# Mutating a nanobody against an IS110-like transposase protein

The target is a protein from Eubacteriales that contains an IS110-like transposase N-terminal domain. The sequence used here may cover just one domain.

Target sequence: MQKRESYLYVGMDLHKKTHTAVLVNCWNEKLETLVIENKPAEFEKLVKRVNRKAPSIGLTPVYGLENAYGHGRSLAVYLLEKGCVVKDVNPVLAYNRRRSAPTMKKNYEYDAYCVAMVLINQLHTLPDAKPADNYWTLS

Starting nanobody: QVQLQESGGGLVEAGGSLRLSCLGSGLTSIFNYVGWFRQAPGKEREFVASIHWKEGVTNYADSVKGRFTISRDNAKNTVYLQMSSLKPEDTAVYYCAGFGADIDDVWGQGTQVTVSS

Predicted complex (target, then binder):
Amino acid sequence: MQKRESYLYVGMDLHKKTHTAVLVNCWNEKLETLVIENKPAEFEKLVKRVNRKAPSIGLTPVYGLENAYGHGRSLAVYLLEKGCVVKDVNPVLAYNRRRSAPTMKKNYEYDAYCVAMVLINQLHTLPDAKPADNYWTLS
Amino acid sequence: QVQLQESGGGLVEAGGSLRLSCLGSGLTSIFNYVGWFRQAPGKEREFVASIHWKEGVTNYADSVKGRFTISRDNAKNTVYLQMSSLKPEDTAVYYCAGFGADIDDVWGQGTQVTVSS
């Protein structure tokens, strides 16, 4: 098991039309924010950017997805097919994190950041995301 | 304007040691990480080591673990790469690079390291 300091934490806020990613290290330093459309070509853009950033600073990426079985299902399947490490972030954990922060204004970047915070603090106890059976049925 | 300048490269025999320096000038506080990379002739540039500027935590490529040590001296605005047990496979141009939030990566000019057998 790698040390917490060796991971690049990718927190994902997942919605019907778009997804927001916040890339954070274990000291809560935001390294980058990306917004992608919920489309396969955009998933490739995300993975390419993360795979460029993480090795450049010697980190290993790990993804946290709040809605991996809802709006984020296709992204979760894509990430797993590319060999990415994907954690399922319980919506209650992300909600409780958002409520405990002093911020007065909600937005997608902050929501993604909160998912990353859960990922950082609970990496070893969060379950791996699992793809749906119909996504494993190759045509 | 932030700049990085490598120094300390040269010719060394296999099994020998060399220390590279990466001197920063300008507003280097914008970096979260500083790293060393290398590029051998005909090969792609590869990651060697990185250090978190504030916390001092280091990361290494597997090929150099146990032989190379990255360190920093914040007072001198300098990052070092101590290379030991050098092999001919370590021959490359070594680059220093700085990485921060919402900024373009900053790269030095490179310094040649040649390890003879």
């Amino acid at each position: 098991m790698q040390k917490r300091e060796s991971y690049l934490y990718v927190g994902m806020d997942l919605h019907k039309k778009t997804h927001t990613a916040v890339l954070v290290n274990c000291w809560n330093e935001k390294l980058e924010t990306l917004v992608i459309e919920n489309k396969p070509a955009e998933f490739e853009k995300l993975v390419k950017r993360v795979n460029r950033k993480a090795p450049s600073i010697g980190l290993t990426p790990v993804y946290g997805l709040e809605n991996a079985y809802g709006h984020g299902r296709s992204l979760a399947v894509y990430l797993l097919e590319k060999g990415c490490v994907v954690k399922d972030v319980n919506p209650v954990l992300a909600y409780n994190r958002r409520r405990s922060a002093p911020t007065m204004k909600k937005n997608y970047e902050y929501d993604a950041y909160c998912v990353a915070m859960v990922l950082i603090n609970q990496l070893h106890t969060l379950p791996d995301a699992k793809p749906a059976d119909n996504y494993w049925t190759l045509s | 304007q932030v700049q990085l300048q490598e120094s300390g490269g040269g010719l060394v025999e296999a099994g020998g040691s060399l220390r590279l320096s990466c001197l920063g000038s300008g507003l280097t506080s914008i970096f979260n990480y500083v790293g060393w990379f290398r590029q051998a002739p005909g090969k792609e540039r590869e990651f060697v080591a990185s250090i978190h500027w504030k916390e001092g935590v280091t990361n290494y490529a597997d090929s150099v673990k146990g032989r190379f040590t990255i360190s920093r001296d914040n007072a001198k605005n300098t990052v070092y790469l101590q290379m030991s047990s050098l092999k001919p496979e370590d021959t490359a141009v070594y680059y220093c690079a700085g990485f921060g939030a919402d900024i373009d990566d900053v790269w030095g000019q490179g310094t040649q390291v040649t390890v003879s057998s």

The site on the target includes a loop bearing Asn25, Trp27, Glu29 and Lys30, which leads into a strand from Leu31 to Thr33. Nearby lie a helix end with Ser56 and Ile57, the following Gly58, and Glu5 and Ser6.

Numbering is sequential along each chain and follows no antibody scheme. Every structure and change in binding described here is a prediction, with no measurement behind it. Each candidate is compared with its parent sequence, the best design up to that point.

## Candidate 1: p.Glu55Arg

With p.Glu55Arg in CDR2, the nanobody ranks higher and becomes the parent sequence. Both glutamate and arginine rest against target Trp27, so the contacts alone don't explain the gain. A positive charge may be better suited to a site that includes the acidic Glu5 and Glu29.

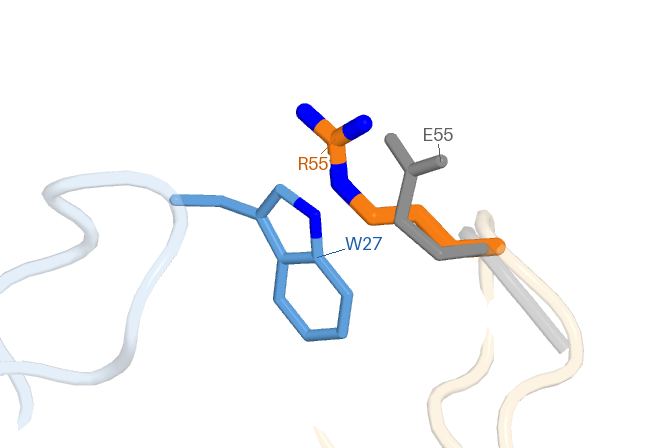
The p.Glu55Arg mutation beside target Trp27, with the old side chain gray, the new one orange and the target blue. Each close-up shows one of several predicted models, with close polar atoms joined by dashes; only those that persist from model to model count as bonds in the text.

## Candidate 2: p.His52Asn

Also in CDR2, p.His52Asn brings a predicted gain and is carried forward. Like histidine, asparagine touches target Trp27 and hydrogen-bonds to Glu29, although binder Asn32 loses its own bond to Glu29. The smaller polar side chain may simply fit more comfortably.

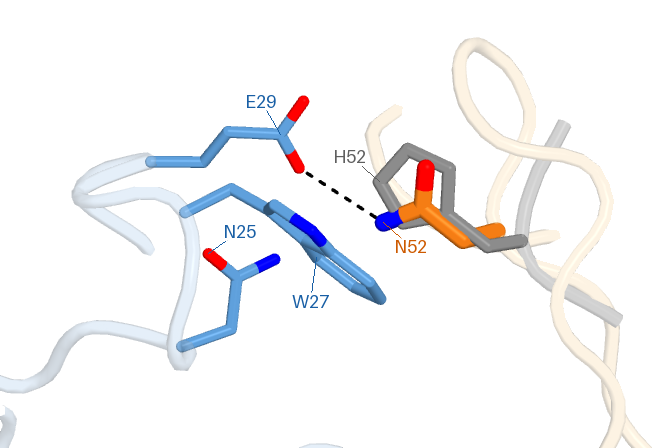
The p.His52Asn mutation with target Asn25, Trp27 and Glu29.

## Candidate 3: p.Tyr33Leu

Predicted affinity is far lower with p.Tyr33Leu in CDR1, so the parent sequence stays. Tyrosine hydrogen-bonds to target Asn25 while lying against Leu31 and Ile57. The variant cannot be placed reliably on the target, perhaps because leucine, though hydrophobic, has neither the ring nor the hydroxyl.

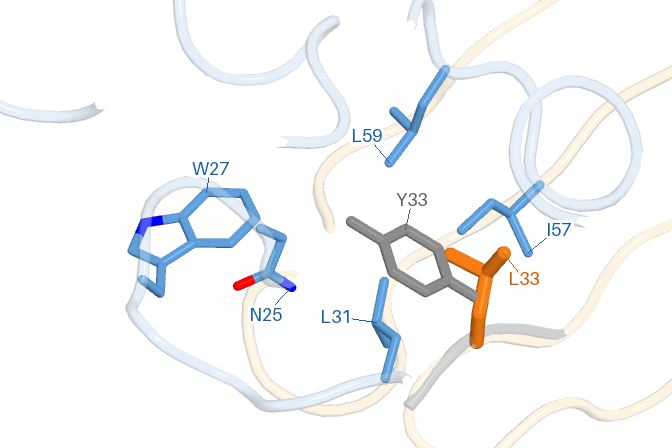
The p.Tyr33Leu variant laid onto the parent's pose, near target Asn25, Leu31 and Ile57.

## Candidate 4: p.Tyr33Ser

At the same position, p.Tyr33Ser ranks far lower and is dropped. No dependable model of the complex emerges. Serine keeps a hydroxyl, but is probably too short to reach target Asn25 or cover Leu31 and Ile57.

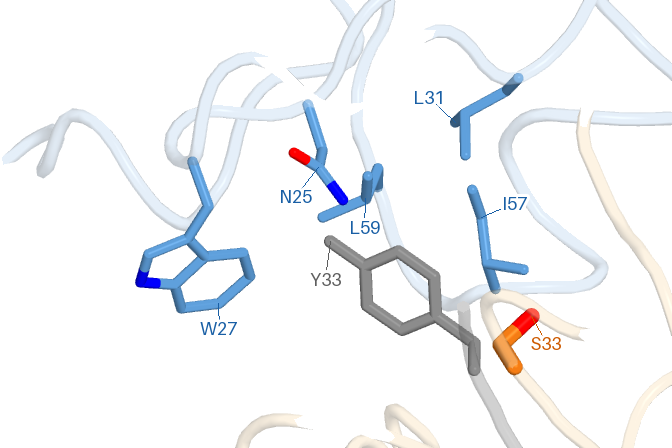
The p.Tyr33Ser mutation with target Asn25, Leu31 and Ile57.

## Candidate 5: p.Ser50Arg and p.Val57Pro

Combining p.Ser50Arg and p.Val57Pro in CDR2 gives a large predicted loss, and neither is kept. In the parent sequence, Ser50 touches target Ile57 and hydrogen-bonds to its backbone, while binder Val57 meets target Glu5 and Trp27. The variant's placement is uncertain. Arginine could crowd the interface and proline could distort the backbone, but their effects cannot be separated.

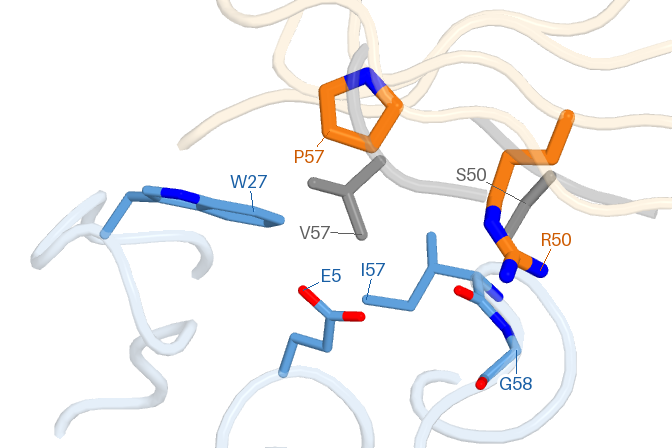
The p.Ser50Arg and p.Val57Pro mutations with target Glu5, Trp27, Ile57 and Gly58.

## Candidate 6: p.Tyr33Ile

The CDR1 variant p.Tyr33Ile is expected to be a much weaker binder and is set aside. It has no trustworthy bound arrangement either. Like leucine and serine, isoleucine seems unable to do both of tyrosine's jobs: covering target Leu31 and Ile57 and bonding to Asn25.

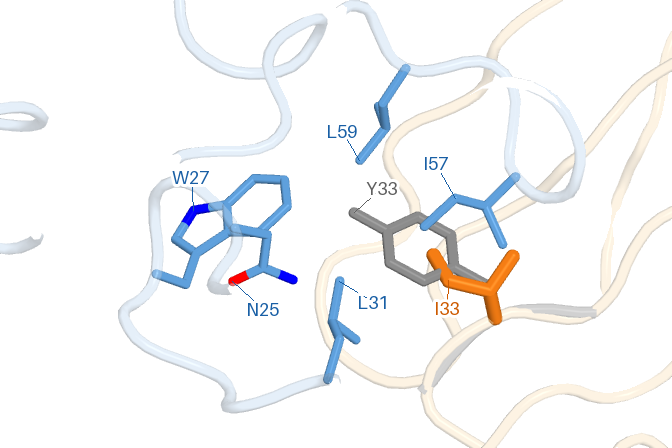
The p.Tyr33Ile variant overlaid on the parent's pose, near target Asn25, Leu31 and Ile57.

## Candidate 7: p.Ala101Asp

In CDR3, p.Ala101Asp is far inferior by the score, so alanine stays. Ala101 sits against target Leu31, and the variant's contacts cannot be modelled with confidence. Holding a charge so close to a hydrophobic side chain may be costly, since it can lose water without gaining a partner.

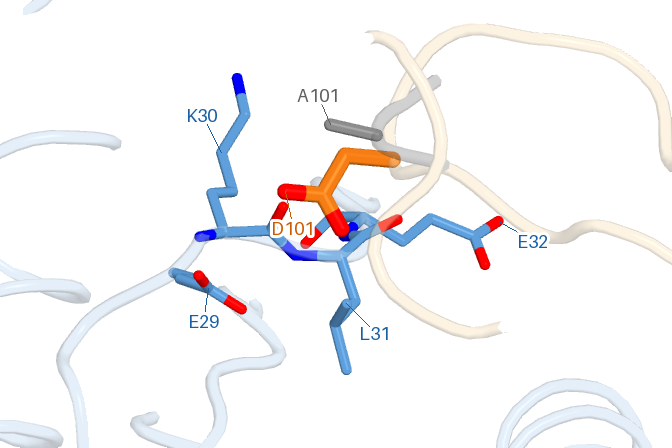
The p.Ala101Asp variant laid onto the parent's pose, beside target Glu29, Lys30, Leu31 and Glu32.

## Candidate 8: p.Ala101Glu

The longer acid, p.Ala101Glu, ranks lower than the parent sequence and is not kept. It trades alanine's contact with target Leu31 for packing and a salt bridge with Lys30. Binder Asn32 gains a hydrogen bond to the Lys30 backbone, but binder Asp102 loses one to the backbone of target Thr33. Reaching Lys30 may be why glutamate costs less than aspartate, yet the new bonds apparently don't repay what is lost.

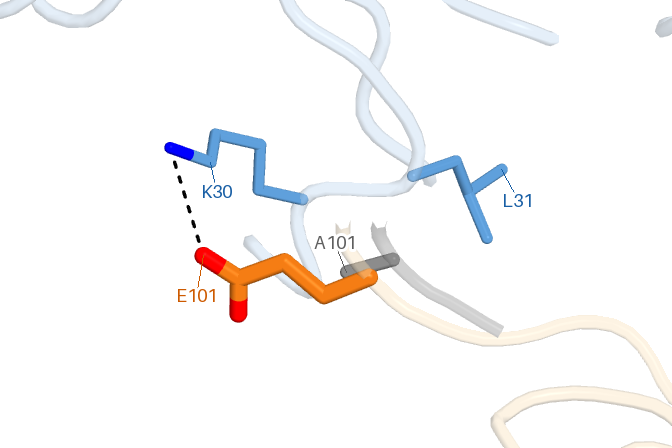
The p.Ala101Glu mutation with target Lys30 and Leu31.

## Candidate 9: p.Tyr33Asn and p.Phe99Tyr

With p.Tyr33Asn in CDR1 and p.Phe99Tyr in CDR3, predicted affinity is much lower, and both are discarded. The original rings share target Ile57, with Phe99 also touching Ser56. The variant yields no reliable complex. Losing Tyr33 could be enough, given the earlier replacements, so the effect of a hydroxyl at position 99 remains unknown.

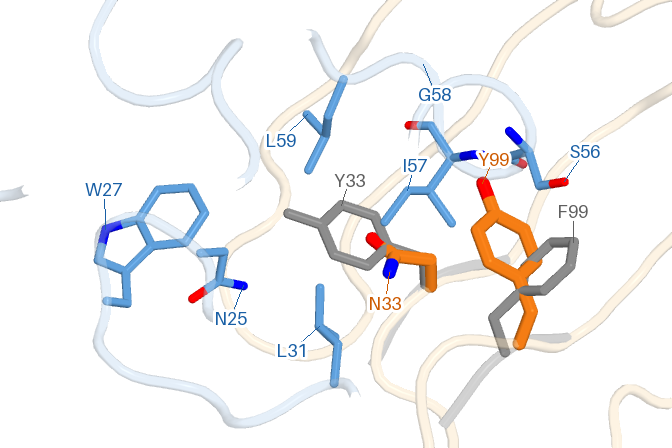
The p.Tyr33Asn and p.Phe99Tyr variant on the parent's pose, with target Asn25, Leu31, Ser56 and Ile57.

## Candidate 10: p.Asn32Ile and p.Val57Ser

Pairing p.Asn32Ile in CDR1 with p.Val57Ser in CDR2 gives a large predicted gain and a new parent sequence. Isoleucine keeps asparagine's contact with target Leu31 and adds Glu29. Serine stays against target Trp27 but gives up valine's contact with Glu5.

Elsewhere, binder Phe47 now reaches target Ser56 and binder Asp102 reaches target Glu32, while binder Ala101 leaves Leu31. Better hydrophobic cover of Leu31 is a plausible reason for the gain, though neither mutation is tested alone.

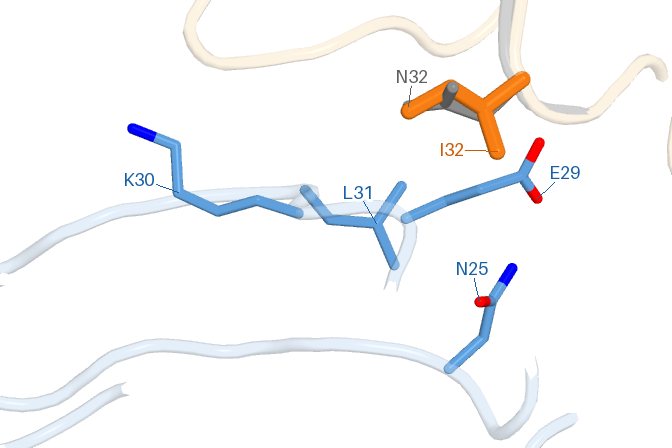
The p.Asn32Ile mutation with target Asn25, Glu29, Lys30 and Leu31.

## Candidate 11: p.Asn52Ile and p.Arg55Ala

The CDR2 pair p.Asn52Ile and p.Arg55Ala ranks far lower, leaving the parent sequence unchanged. Both original residues lean on target Trp27, and Asn52 hydrogen-bonds to Glu29. Where the variant sits is unclear. Its side chains offer neither that hydrogen bond nor the positive charge, and either loss could matter.

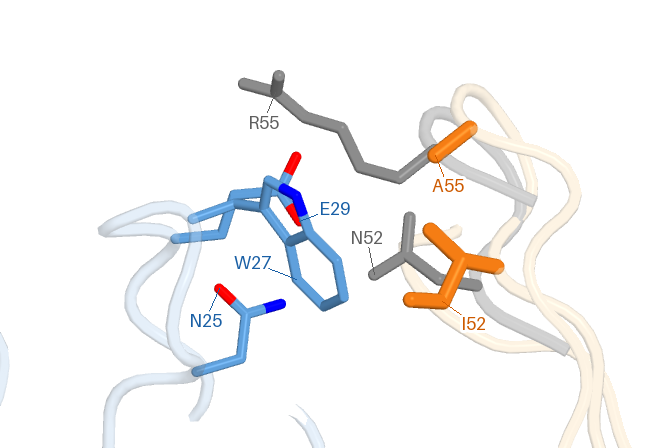
The p.Asn52Ile and p.Arg55Ala mutations with target Asn25, Trp27 and Glu29.

## Candidate 12: p.Ser50Arg and p.Ser57Lys

A nanobody with p.Ser50Arg and p.Ser57Lys in CDR2 is expected to be a far weaker binder and is not retained. Locally, the contacts look attractive. Arg50 preserves serine's interactions with target Ile57 and adds Gly58, while Lys57 keeps target Trp27 and forms a salt bridge with Glu5.

However, the binder's framework residue Phe47 loses contact with target Ser56, Ile57 and Gly58. The bulky arginine may displace it, although lysine's share in the result is unknown.

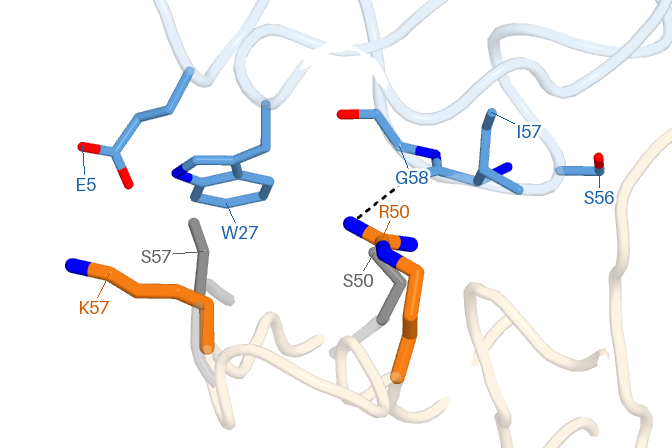
The p.Ser50Arg and p.Ser57Lys mutations with target Glu5, Trp27, Ser56, Ile57 and Gly58.

## Candidate 13: p.Arg55Glu

Restoring the original CDR2 glutamate with p.Arg55Glu is inferior by the score, so arginine remains. Either residue contacts target Trp27. The same preference now appears in two backgrounds, which supports the inference that charge matters here.

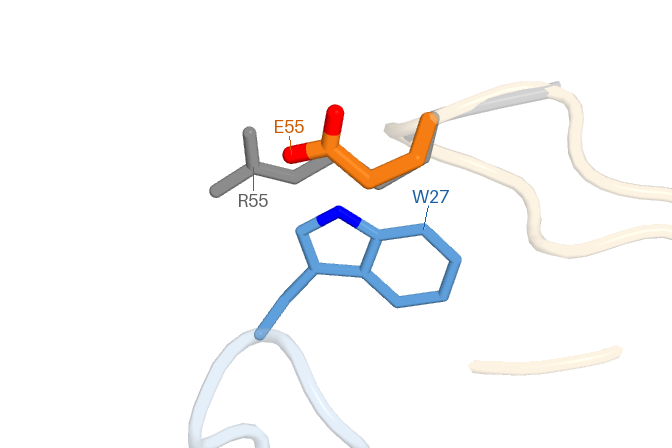
The p.Arg55Glu mutation beside target Trp27.

## Candidate 14: p.Phe99Leu

In CDR3, p.Phe99Leu produces a predicted loss and is dropped. Phenylalanine spans target Ser56 and Ile57, whereas leucine reaches only Ile57. The broader ring probably covers this helix end more fully.

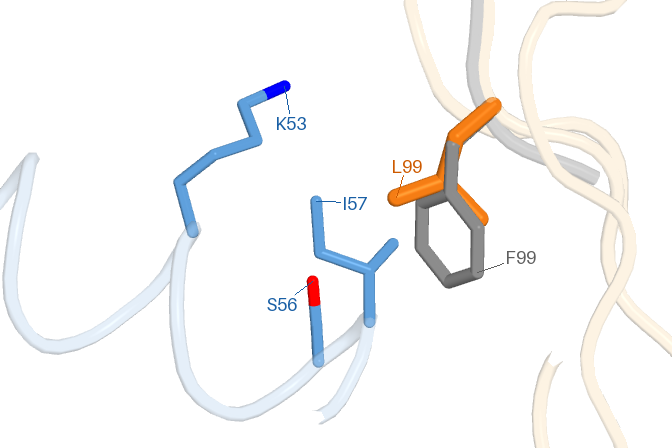
The p.Phe99Leu mutation with target Lys53, Ser56 and Ile57.

## Candidate 15: p.Ile32Gln and p.Lys54Ala

Together, p.Ile32Gln in CDR1 and p.Lys54Ala in CDR2 rank far lower, and the parent sequence stands. Glutamine still touches target Leu31 and adds a hydrogen bond to the Lys30 backbone, but loses isoleucine's contact with Glu29. Binder Ala101 returns to Leu31, and binder Asp102 parts from target Glu32.

Position 54 only grazes target Glu29, as lysine or alanine. Weaker hydrophobic packing at position 32 may explain the result, but removing a positive charge near Glu29 could also contribute.

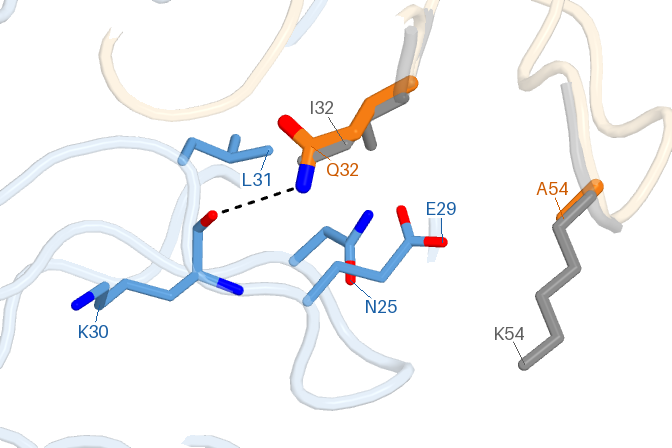
The p.Ile32Gln and p.Lys54Ala mutations with target Asn25, Glu29, Lys30 and Leu31.

## The resulting design

Candidate 10 is the best overall. It carries p.Asn32Ile, p.His52Asn, p.Glu55Arg and p.Val57Ser, ranks far higher than the starting nanobody, and has a confidently predicted interface.

Final sequence: QVQLQESGGGLVEAGGSLRLSCLGSGLTSIFIYVGWFRQAPGKEREFVASINWKRGSTNYADSVKGRFTISRDNAKNTVYLQMSSLKPEDTAVYYCAGFGADIDDVWGQGTQVTVSS

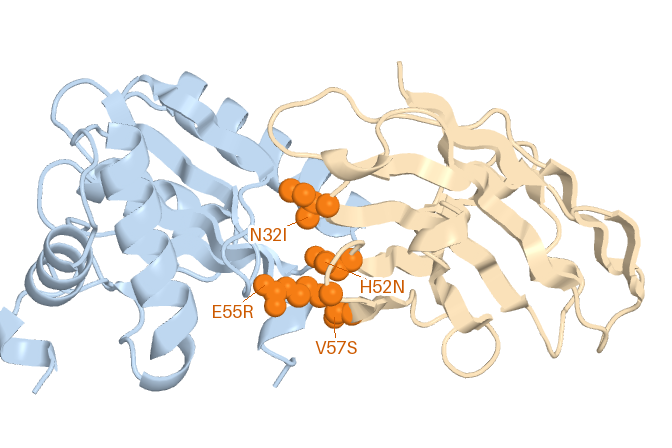
The whole final complex, with the target pale blue, the binder pale orange and the side chains that differ from the start as orange spheres.

## What this target wants from a binder

The predictions favor hydrophobic cover over target Leu31 and Ile57. Binder Tyr33 touches both and bonds to Asn25, and every replacement tried fares much worse. Ile32 adds cover at Leu31, while the aromatic Phe37, Phe47 and Phe99 gather around the helix end. Along the target's Lys30 to Thr33 stretch, binder Asp102 supplies a salt bridge and hydrogen bonds to the backbone.

Around target Trp27 and Glu29, they favor a compact hydrogen-bonding residue at binder position 52 and arginine over glutamate at 55. Serines occupy binder positions 50 and 57, though the case for small residues there rests on paired mutations.

The predictions argue against acids at position 101, leucine in place of Phe99, and bulky additions that cost Phe47 its contacts. Both mutations that form a new salt bridge belong to lower-ranking candidates, so each added contact needs weighing against what the rest of the interface gives up.